Client: I want to learn what makes a good binder for a rhodanese-related sulfurtransferase from Solirubrobacter. Which surface does the 63-residue minibinder cover? Here are the two starting sequences.
Target: MTNYFAERLLHETDAADVAEALPAPPFTLVDSRSERAFDDAHLPGAICLRRVGIDALPDGPLVVYCWGPGCNGAVKACARLVAAGRTDVKEMLGGFEYWVREGFSVEGEQAHRHQPDLSGLVCDIAVA
Starting binder: SEREFREFLRELYERFKKYFESEEEFYRFLYDYGDDMIENVREYGVGKRSFERFVEYMVRVRN

Here is the predicted structure of the unmutated complex.
């Protein structure tokens, strides 16, 4: 009945679209990672889900992220949010790792330590 | 299997042990920062390479 892959297309977004929406996005950024990971560094304005809990999230659209490839934490969090009655939930593909790789800013106690590793990007940078 | 998972963690520790004071500190680090990533490897046997890259990244940030 339901095509899982068609449904995925309705529930995913990417880091560039999120970055363009900042600093006043029409959605709430939700960090699904541990509190230690969040305090170390997180996307601007993100709410630490594990700290505040599902019921404390603002109404409206939610965009959830985790570390990146190999992390199923965002999908698990999205599933719990939908089960709790949220109707507009998306995963930000690529997560924190891709966000930093793209050079987008982060907040947190160690934000200054999170910089893109450009040593392997010789000719793939569009403007450089 | 649980044995393969333990072997994976031990091998990972051997690669990074000079950055940690103990094996316990290393495992605490892994679970404090990347619990969902390591549990993905444990539960489904996938994401080992992504997790290794994550550890490399976080060790670099730490130092």
């Amino acid at each position: 009945m339901t095509n899982y892959f068609a449904e995925r297309l309705l529930h995913e977004t990417d880091a560039a679209d999120v970055a363009e929406a900042l600093p006043a996005p029409p959605f709430t950024l939700v960090d699904s990672r541990s509190e230690r990971a969040f305090d170390d560094a997180h996307l601007p304005g993100a709410i630490c889900l594990r700290r505040v809990g599902i019921d404390a999230l603002p109404d409206g659209p939610l965009v959830v992220y985790c570390w990146g490839p190999g992390c199923n934490g965002a999908v698990k969090a999205c599933a719990r949010l939908v089960a709790a009655g949220r109707t507009d939930v998306k995963e930000m593909l690529g997560g924190f790792e891709y966000w930093v790789r793209e050079g987008f800013s982060v907040e947190g106690e160690q934000a200054h330590r999170h910089q893109p590793d450009l040593s392997g990007l010789v000719c793939d940078i569009a403007v450089a | 299997s649980e044995r393969e998972f333990r072997e994976f963690l031990r091998e990972l520790y051997e690669r990074f042990k000079k950055y940690f004071e103990s094996e316990e500190e290393f495992y605490r680090f892994l679970y404090d920062y990347g619990d969902d990533m390591i549990e993905n490897v444990r539960e489904y046997g996938v994401g080992k390479r992504s997790f290794e890259r994550f550890v490399e990244y976080m060790v670099r940030v730490r130092n």

Consultant: It covers a patch with a nonpolar centre and a largely basic rim. On the target, W67 and the loop running through P69, G70 and C71 form the centre. Around them lie the positive side chains of R36, R50 and K76, with R113 and H114 at one edge. Acidic D40 and E97 are nearby.

The binder lays three helices over this patch. On helix 2, D32 pairs with target R36, and Y33 packs beside it. On helix 3, D35 and D36 reach target R50, E43 reaches K76, M37 sits on the central loop, and N40 hydrogen-bonds to N72 and the backbone of G70. On helix 4, F54 and M58 pack on W67, while Y57 and V61 meet H114 and R113.

Both the structures and the effects of each mutation are computed, inferred from how a structure prediction model scores the interface, not measured. Whether any of these designs really binds is unknown.

Client: Then let's take the starting design as the reference. The first mutant is D35N, on helix 3 of the binder. What is at stake there?

Consultant: D35 forms a salt bridge with target R50, and asparagine is similar in size but uncharged. The mutant ranks worse, so the reference stays as it is. The model doesn't place this mutant reliably against the target, so no new contacts can be read. Loss of the negative charge facing R50 is the likely reason.

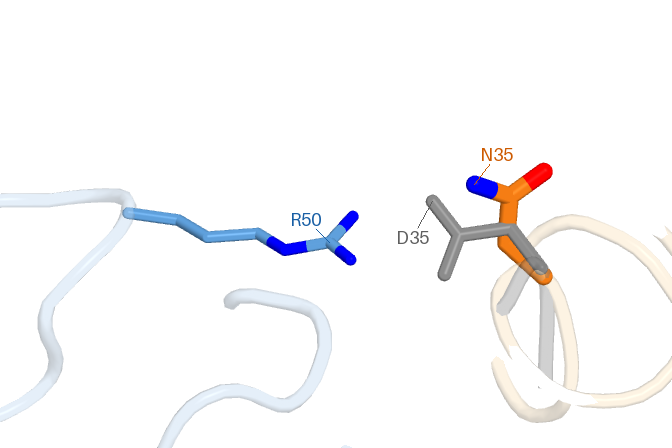
Close-up of D35N, with the old side chain in gray, the new one in orange and target residue R50 in blue. Throughout, dashed lines are the polar contacts of just the one model drawn; a bond that most other predictions lack is treated as absent in the text.

Client: Next is Y33M, at the end of helix 2. What does the tyrosine do?

Consultant: Y33 packs on target R36, A37 and D40, and its side chain hydrogen-bonds to R36. Its backbone also hydrogen-bonds to W67. With methionine, predicted binding is essentially unchanged, and the reference is kept. M33 still packs on R36, A37 and D40, adds packing on W67, and keeps the backbone bond. The side-chain hydrogen bond to R36 is gone, but the retained packing probably makes up for it.

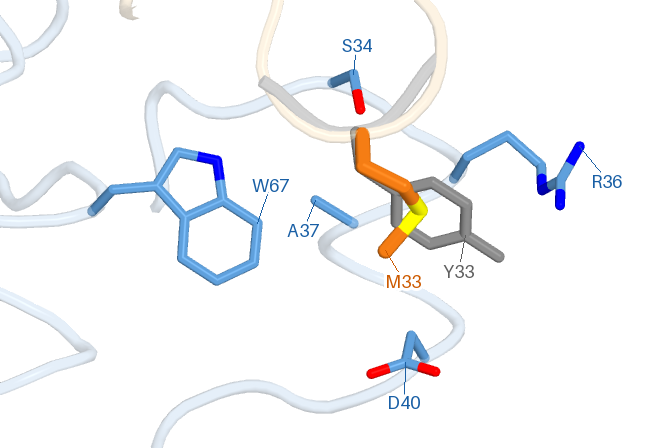
Close-up of Y33M, with target residues S34, R36, A37, D40 and W67.

Client: What about M37F, in the middle of helix 3?

Consultant: M37 packs on target W67, G70 and C71, at the nonpolar centre. The phenylalanine mutant is predicted to bind much more tightly, and it becomes the new reference. Yet F37 touches the same three residues. Elsewhere, binder D36 and E39 gain salt bridges with target K76, while E43 loses its own and Y33 no longer packs on D40. The contacts don't clearly explain so large a gain, though a nonpolar ring certainly suits this spot.

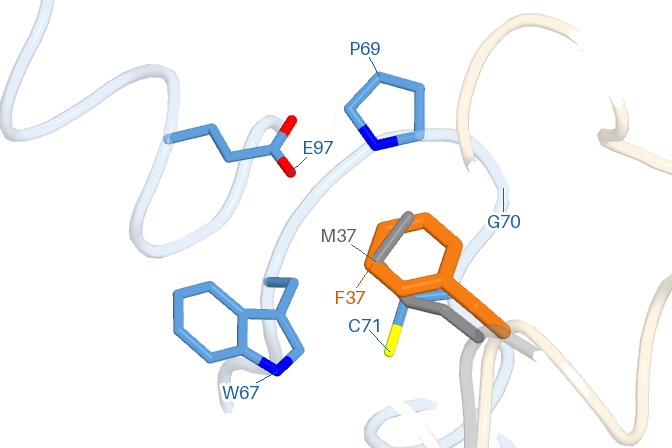
Close-up of M37F, with target residues W67, P69, G70, C71 and E97.

Client: Now a double mutant, D36A with V61Y. One is on helix 3 and the other on helix 4.

Consultant: In the reference, D36 has salt bridges with target R50 and K76 and packs on C71 and G73. V61 packs on R113 and H114, and its backbone hydrogen-bonds to R113. Together, the two mutations are predicted to impair binding severely, so neither is carried forward. A36 makes only slight contact with the target, and both salt bridges are gone. Y61 gains a hydrogen bond to D40 and packs on D40, Q110, R113 and H114. The lost negative charge may well matter, but this pair can't show how the blame divides.

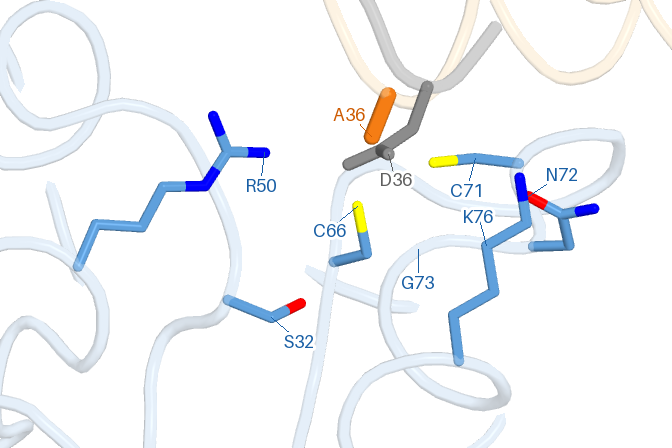
Close-up of D36A, made together with V61Y, with target residues S32, R50, C66, C71, N72, G73 and K76.

Client: Another pair: G34A, in the loop after helix 2, and Y44N, on helix 3. Do the old residues do much?

Consultant: Very little. G34 has no lasting contact with the target, and Y44 only grazes N72. Predicted affinity increases with the pair, and both mutations enter the reference. A34 now packs on target W67, while N44 still only grazes N72. Y33 regains its packing on D40, but D32 no longer packs on R36 and E39 loses its salt bridge with K76. The small nonpolar contact on W67 is a plausible contributor, though the mutations weren't separated.

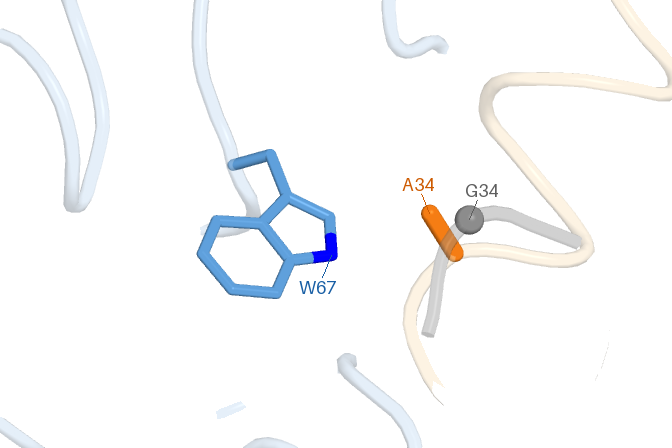
Close-up of G34A, made together with Y44N, with target residue W67.

Client: On helix 4, F54V swaps a large nonpolar side chain for a smaller one. How does that fare?

Consultant: F54 packs on target W67. The valine mutant is predicted to bind more weakly, and the reference doesn't change. V54 still packs on W67, and some contacts even appear elsewhere: Y57 packs on F96 and V61 on Q110, although V61 loses R113. Valine's smaller size probably leaves W67 less well covered.

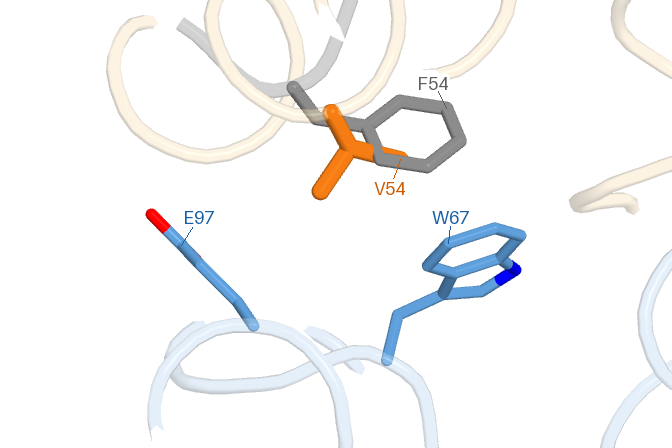
Close-up of F54V, with target residues W67 and E97.

Client: M58A is a similar trim, one helical turn further along. What does M58 touch?

Consultant: It also packs on target W67. Predicted binding is reduced with alanine, so M58 stays. A58 has no lasting contact with the target. F29 now packs on R36 and Y33 gains a hydrogen bond to D40, but these don't appear to compensate. The likely cause is the loss of nonpolar bulk against W67.

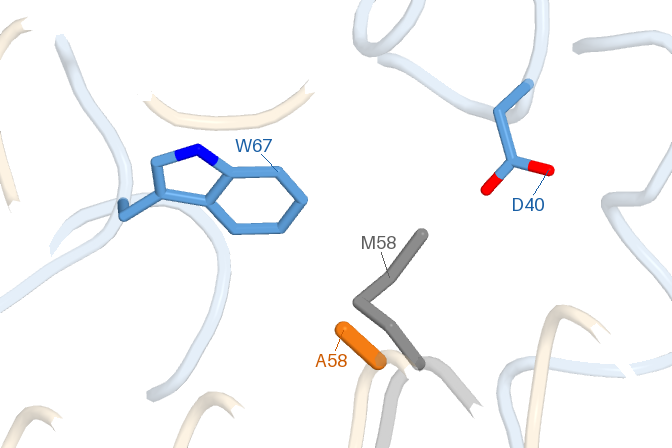
Close-up of M58A, with target residues D40 and W67.

Client: Next, Y33L comes together with S50Q, near the start of helix 4. What do those two residues do in the reference?

Consultant: Y33 packs on target R36, A37 and D40, with its backbone hydrogen-bonded to W67. S50 just brushes P69. This mutant ranks about level with the reference, which is kept. L33 holds on to R36 and A37 but loses D40, and its backbone now bonds to S34 as well as W67. Q50 packs on P69. Leucine's nonpolar bulk may be enough at position 33, but an offsetting effect from Q50 can't be excluded.

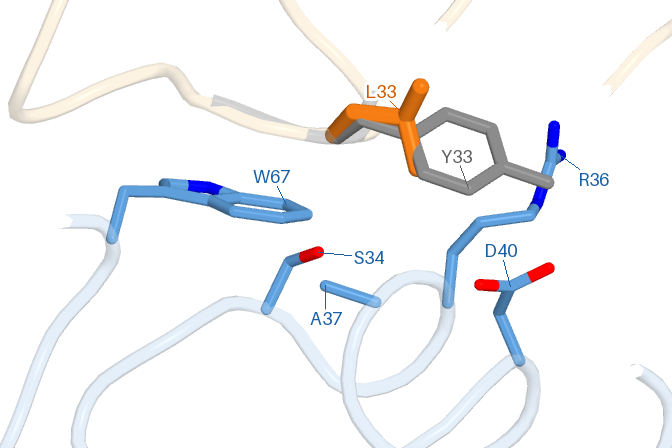
Close-up of Y33L, made together with S50Q, with target residues S34, R36, A37, D40 and W67.

Client: Y57L removes a tyrosine from helix 4. What was it doing?

Consultant: Y57 both packs on target H114 and hydrogen-bonds to it. Predicted affinity decreases sharply with leucine, and the mutation is dropped. L57 loses H114 altogether and only skims E97. Binder R62 also ends up near target R36, where like charges repel. Leucine can't make tyrosine's hydrogen bond, which probably accounts for part of the loss.

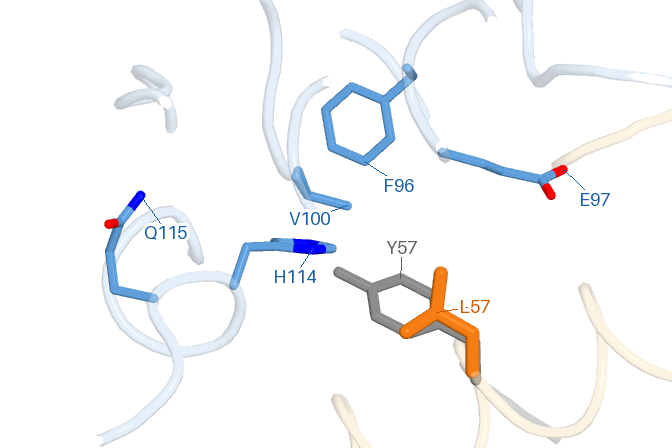
Close-up of Y57L, with target residues F96, E97, V100, H114 and Q115.

Client: F37M puts the original methionine back, now alongside A34 and N44. Does it matter in this setting?

Consultant: F37 packs on target W67, G70 and C71. Going back to methionine leaves predicted binding about where it was, and F37 stays in the reference. M37 packs on the same three residues. Both side chains are large and nonpolar, which fits the tie. The advantage of phenylalanine seen earlier therefore seems to depend on the rest of the sequence.

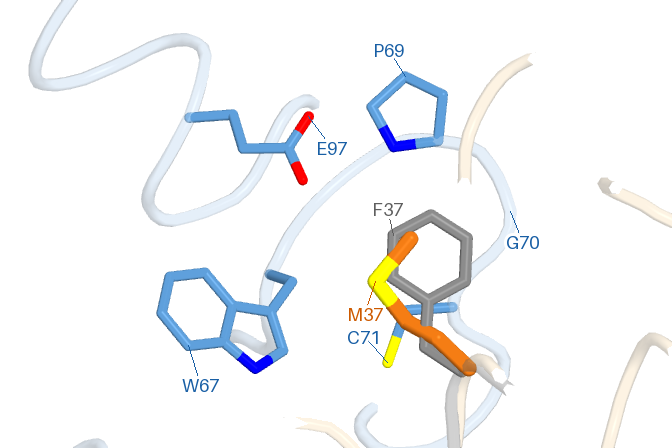
Close-up of F37M, with target residues W67, P69, G70, C71 and E97.

Client: M58Q keeps a long side chain on helix 4 but makes it polar. Is length enough?

Consultant: M58 packs on target W67, and Q58 does too. Even so, the mutant ranks worse, and methionine is retained. The backbone of R62 gains a hydrogen bond to R113, without evident benefit. A polar amide is probably a poorer partner for W67's nonpolar surface than methionine is.

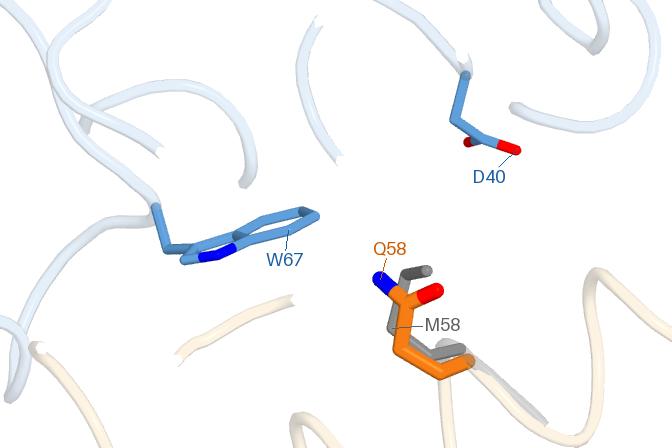
Close-up of M58Q, with target residues D40 and W67.

Client: S1G is at the very first residue, in a loop. Does S1 reach the target at all?

Consultant: No, S1 has no lasting contact with it. Still, the mutant is predicted to improve binding, and G1 joins the reference. Glycine doesn't touch the target either, and no other contact changes. Nothing at the interface explains the gain, so it teaches little about this surface.

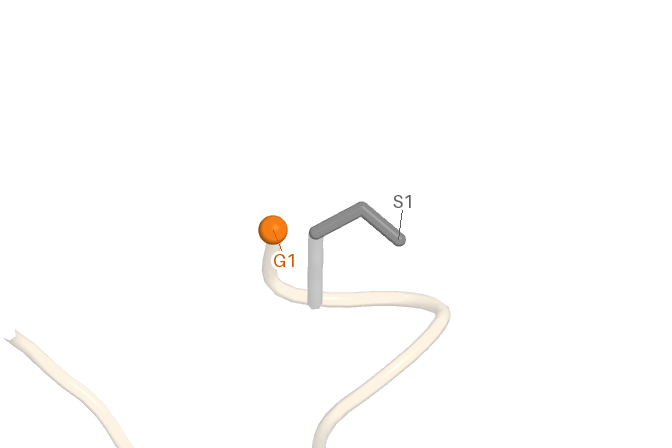
Close-up of S1G, where no target residue is close enough to be drawn.

Client: Back on helix 4, F54L tries another nonpolar side chain at that position. How does it compare?

Consultant: F54 packs on target W67. With leucine, predicted binding is practically unchanged, so the reference keeps phenylalanine. L54 packs on W67 and also on E97. Leucine is larger than valine, and that extra bulk is probably what lets it stand in for the ring.

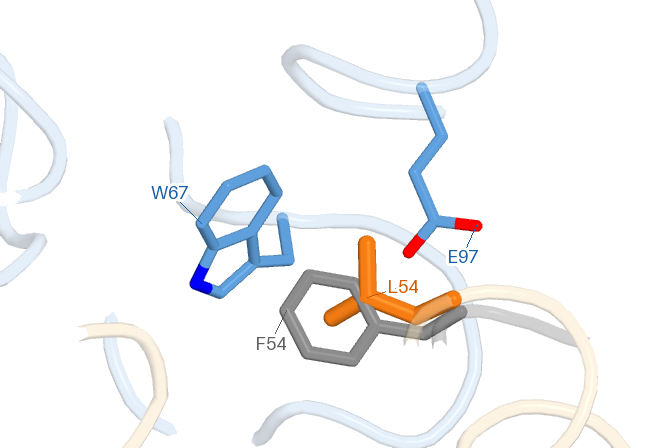
Close-up of F54L, with target residues W67 and E97.

Client: S50K brings a positive charge to the start of helix 4. What does S50 contribute?

Consultant: Only light contact with target P69 and G70. The lysine mutant is predicted to bind more weakly, and S50 remains. K50 packs on P69 and forms a salt bridge with E97, while Y33 loses its packing on W67. The new salt bridge evidently doesn't pay for itself in the prediction. One possible reason is that another positive charge is unwelcome beside a largely basic surface.

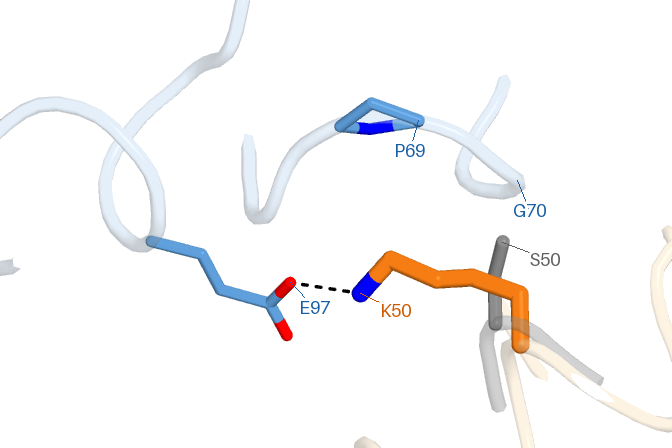
Close-up of S50K, with target residues P69, G70 and E97.

Client: F37K places a lysine at the centre of helix 3. Could it find a partner?

Consultant: It finds two. F37 packs on target W67, G70 and C71; K37 keeps W67 and C71, hydrogen-bonds to the backbone of P69 and forms a salt bridge with E97. Nevertheless, predicted binding is greatly reduced, and the mutation is rejected. A charged side chain is probably costly to settle among nonpolar neighbours, whatever partners it finds.

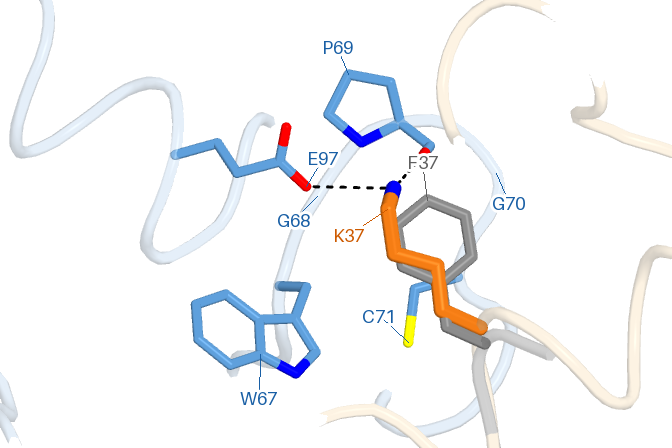
Close-up of F37K, with target residues W67, G68, P69, G70, C71 and E97.

Client: D36W tests helix 3 again, with a bulky ring in place of the acid. What does it replace?

Consultant: D36 has salt bridges with target R50 and K76 and packs on G73. Tryptophan is predicted to impair binding, so D36 stays. W36 packs on R50, G73 and K76, yet neither salt bridge survives. Contact area alone seems a poor substitute for a negative charge between two positive ones.

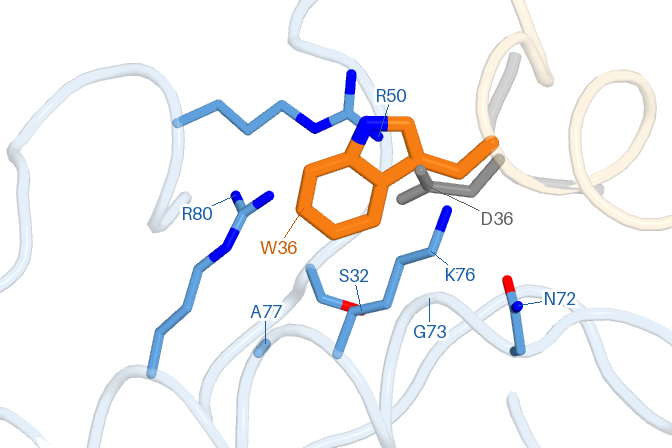
Close-up of D36W, with target residues S32, R50, N72, G73, K76, A77 and R80.

Client: So which design comes out best overall?

Consultant: The current reference, which carries S1G, G34A, M37F and Y44N. It is predicted to bind far more tightly than the starting design, with a confidently modelled interface.
Final binder: GEREFREFLRELYERFKKYFESEEEFYRFLYDYADDFIENVRENGVGKRSFERFVEYMVRVRN

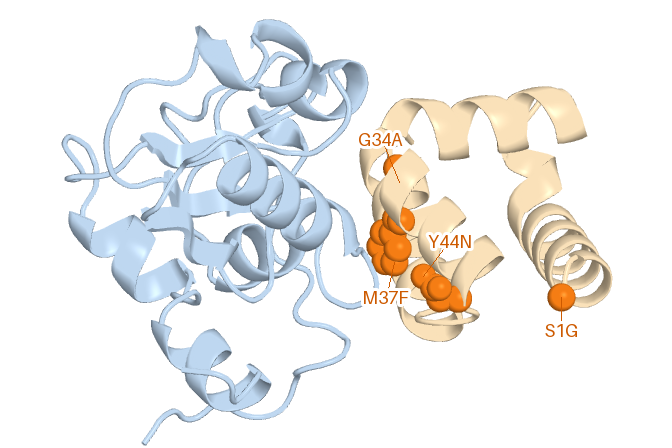
The whole final complex, with the target in pale blue, the binder in pale orange and the side chains that differ from the start as orange spheres.

Client: What does this target want from a binder?

Consultant: The predictions favor large nonpolar side chains over W67 and its loop. Position 37 suits phenylalanine or methionine, but not lysine. Position 54 accepts phenylalanine or leucine, while valine is too small. Position 58 favors methionine over alanine or glutamine. Alanine at 34 may help, though it was tried only with Y44N.

Facing the basic rim, keep the acids: D35 for R50, and D36 for R50 and K76. Neither asparagine at 35 nor tryptophan at 36 is an adequate replacement. Keep Y57 for H114, since leucine there is costly.

Position 33 is more forgiving: methionine matches tyrosine, and leucine may too, though it was tested only alongside S50Q. D32, N40 and V61 also make contacts in the final model, but no mutation tests any of them alone.

Above all, avoid adding lysine at 37 or 50 just to reach E97. In both cases the salt bridge forms in the model, and predicted binding still falls.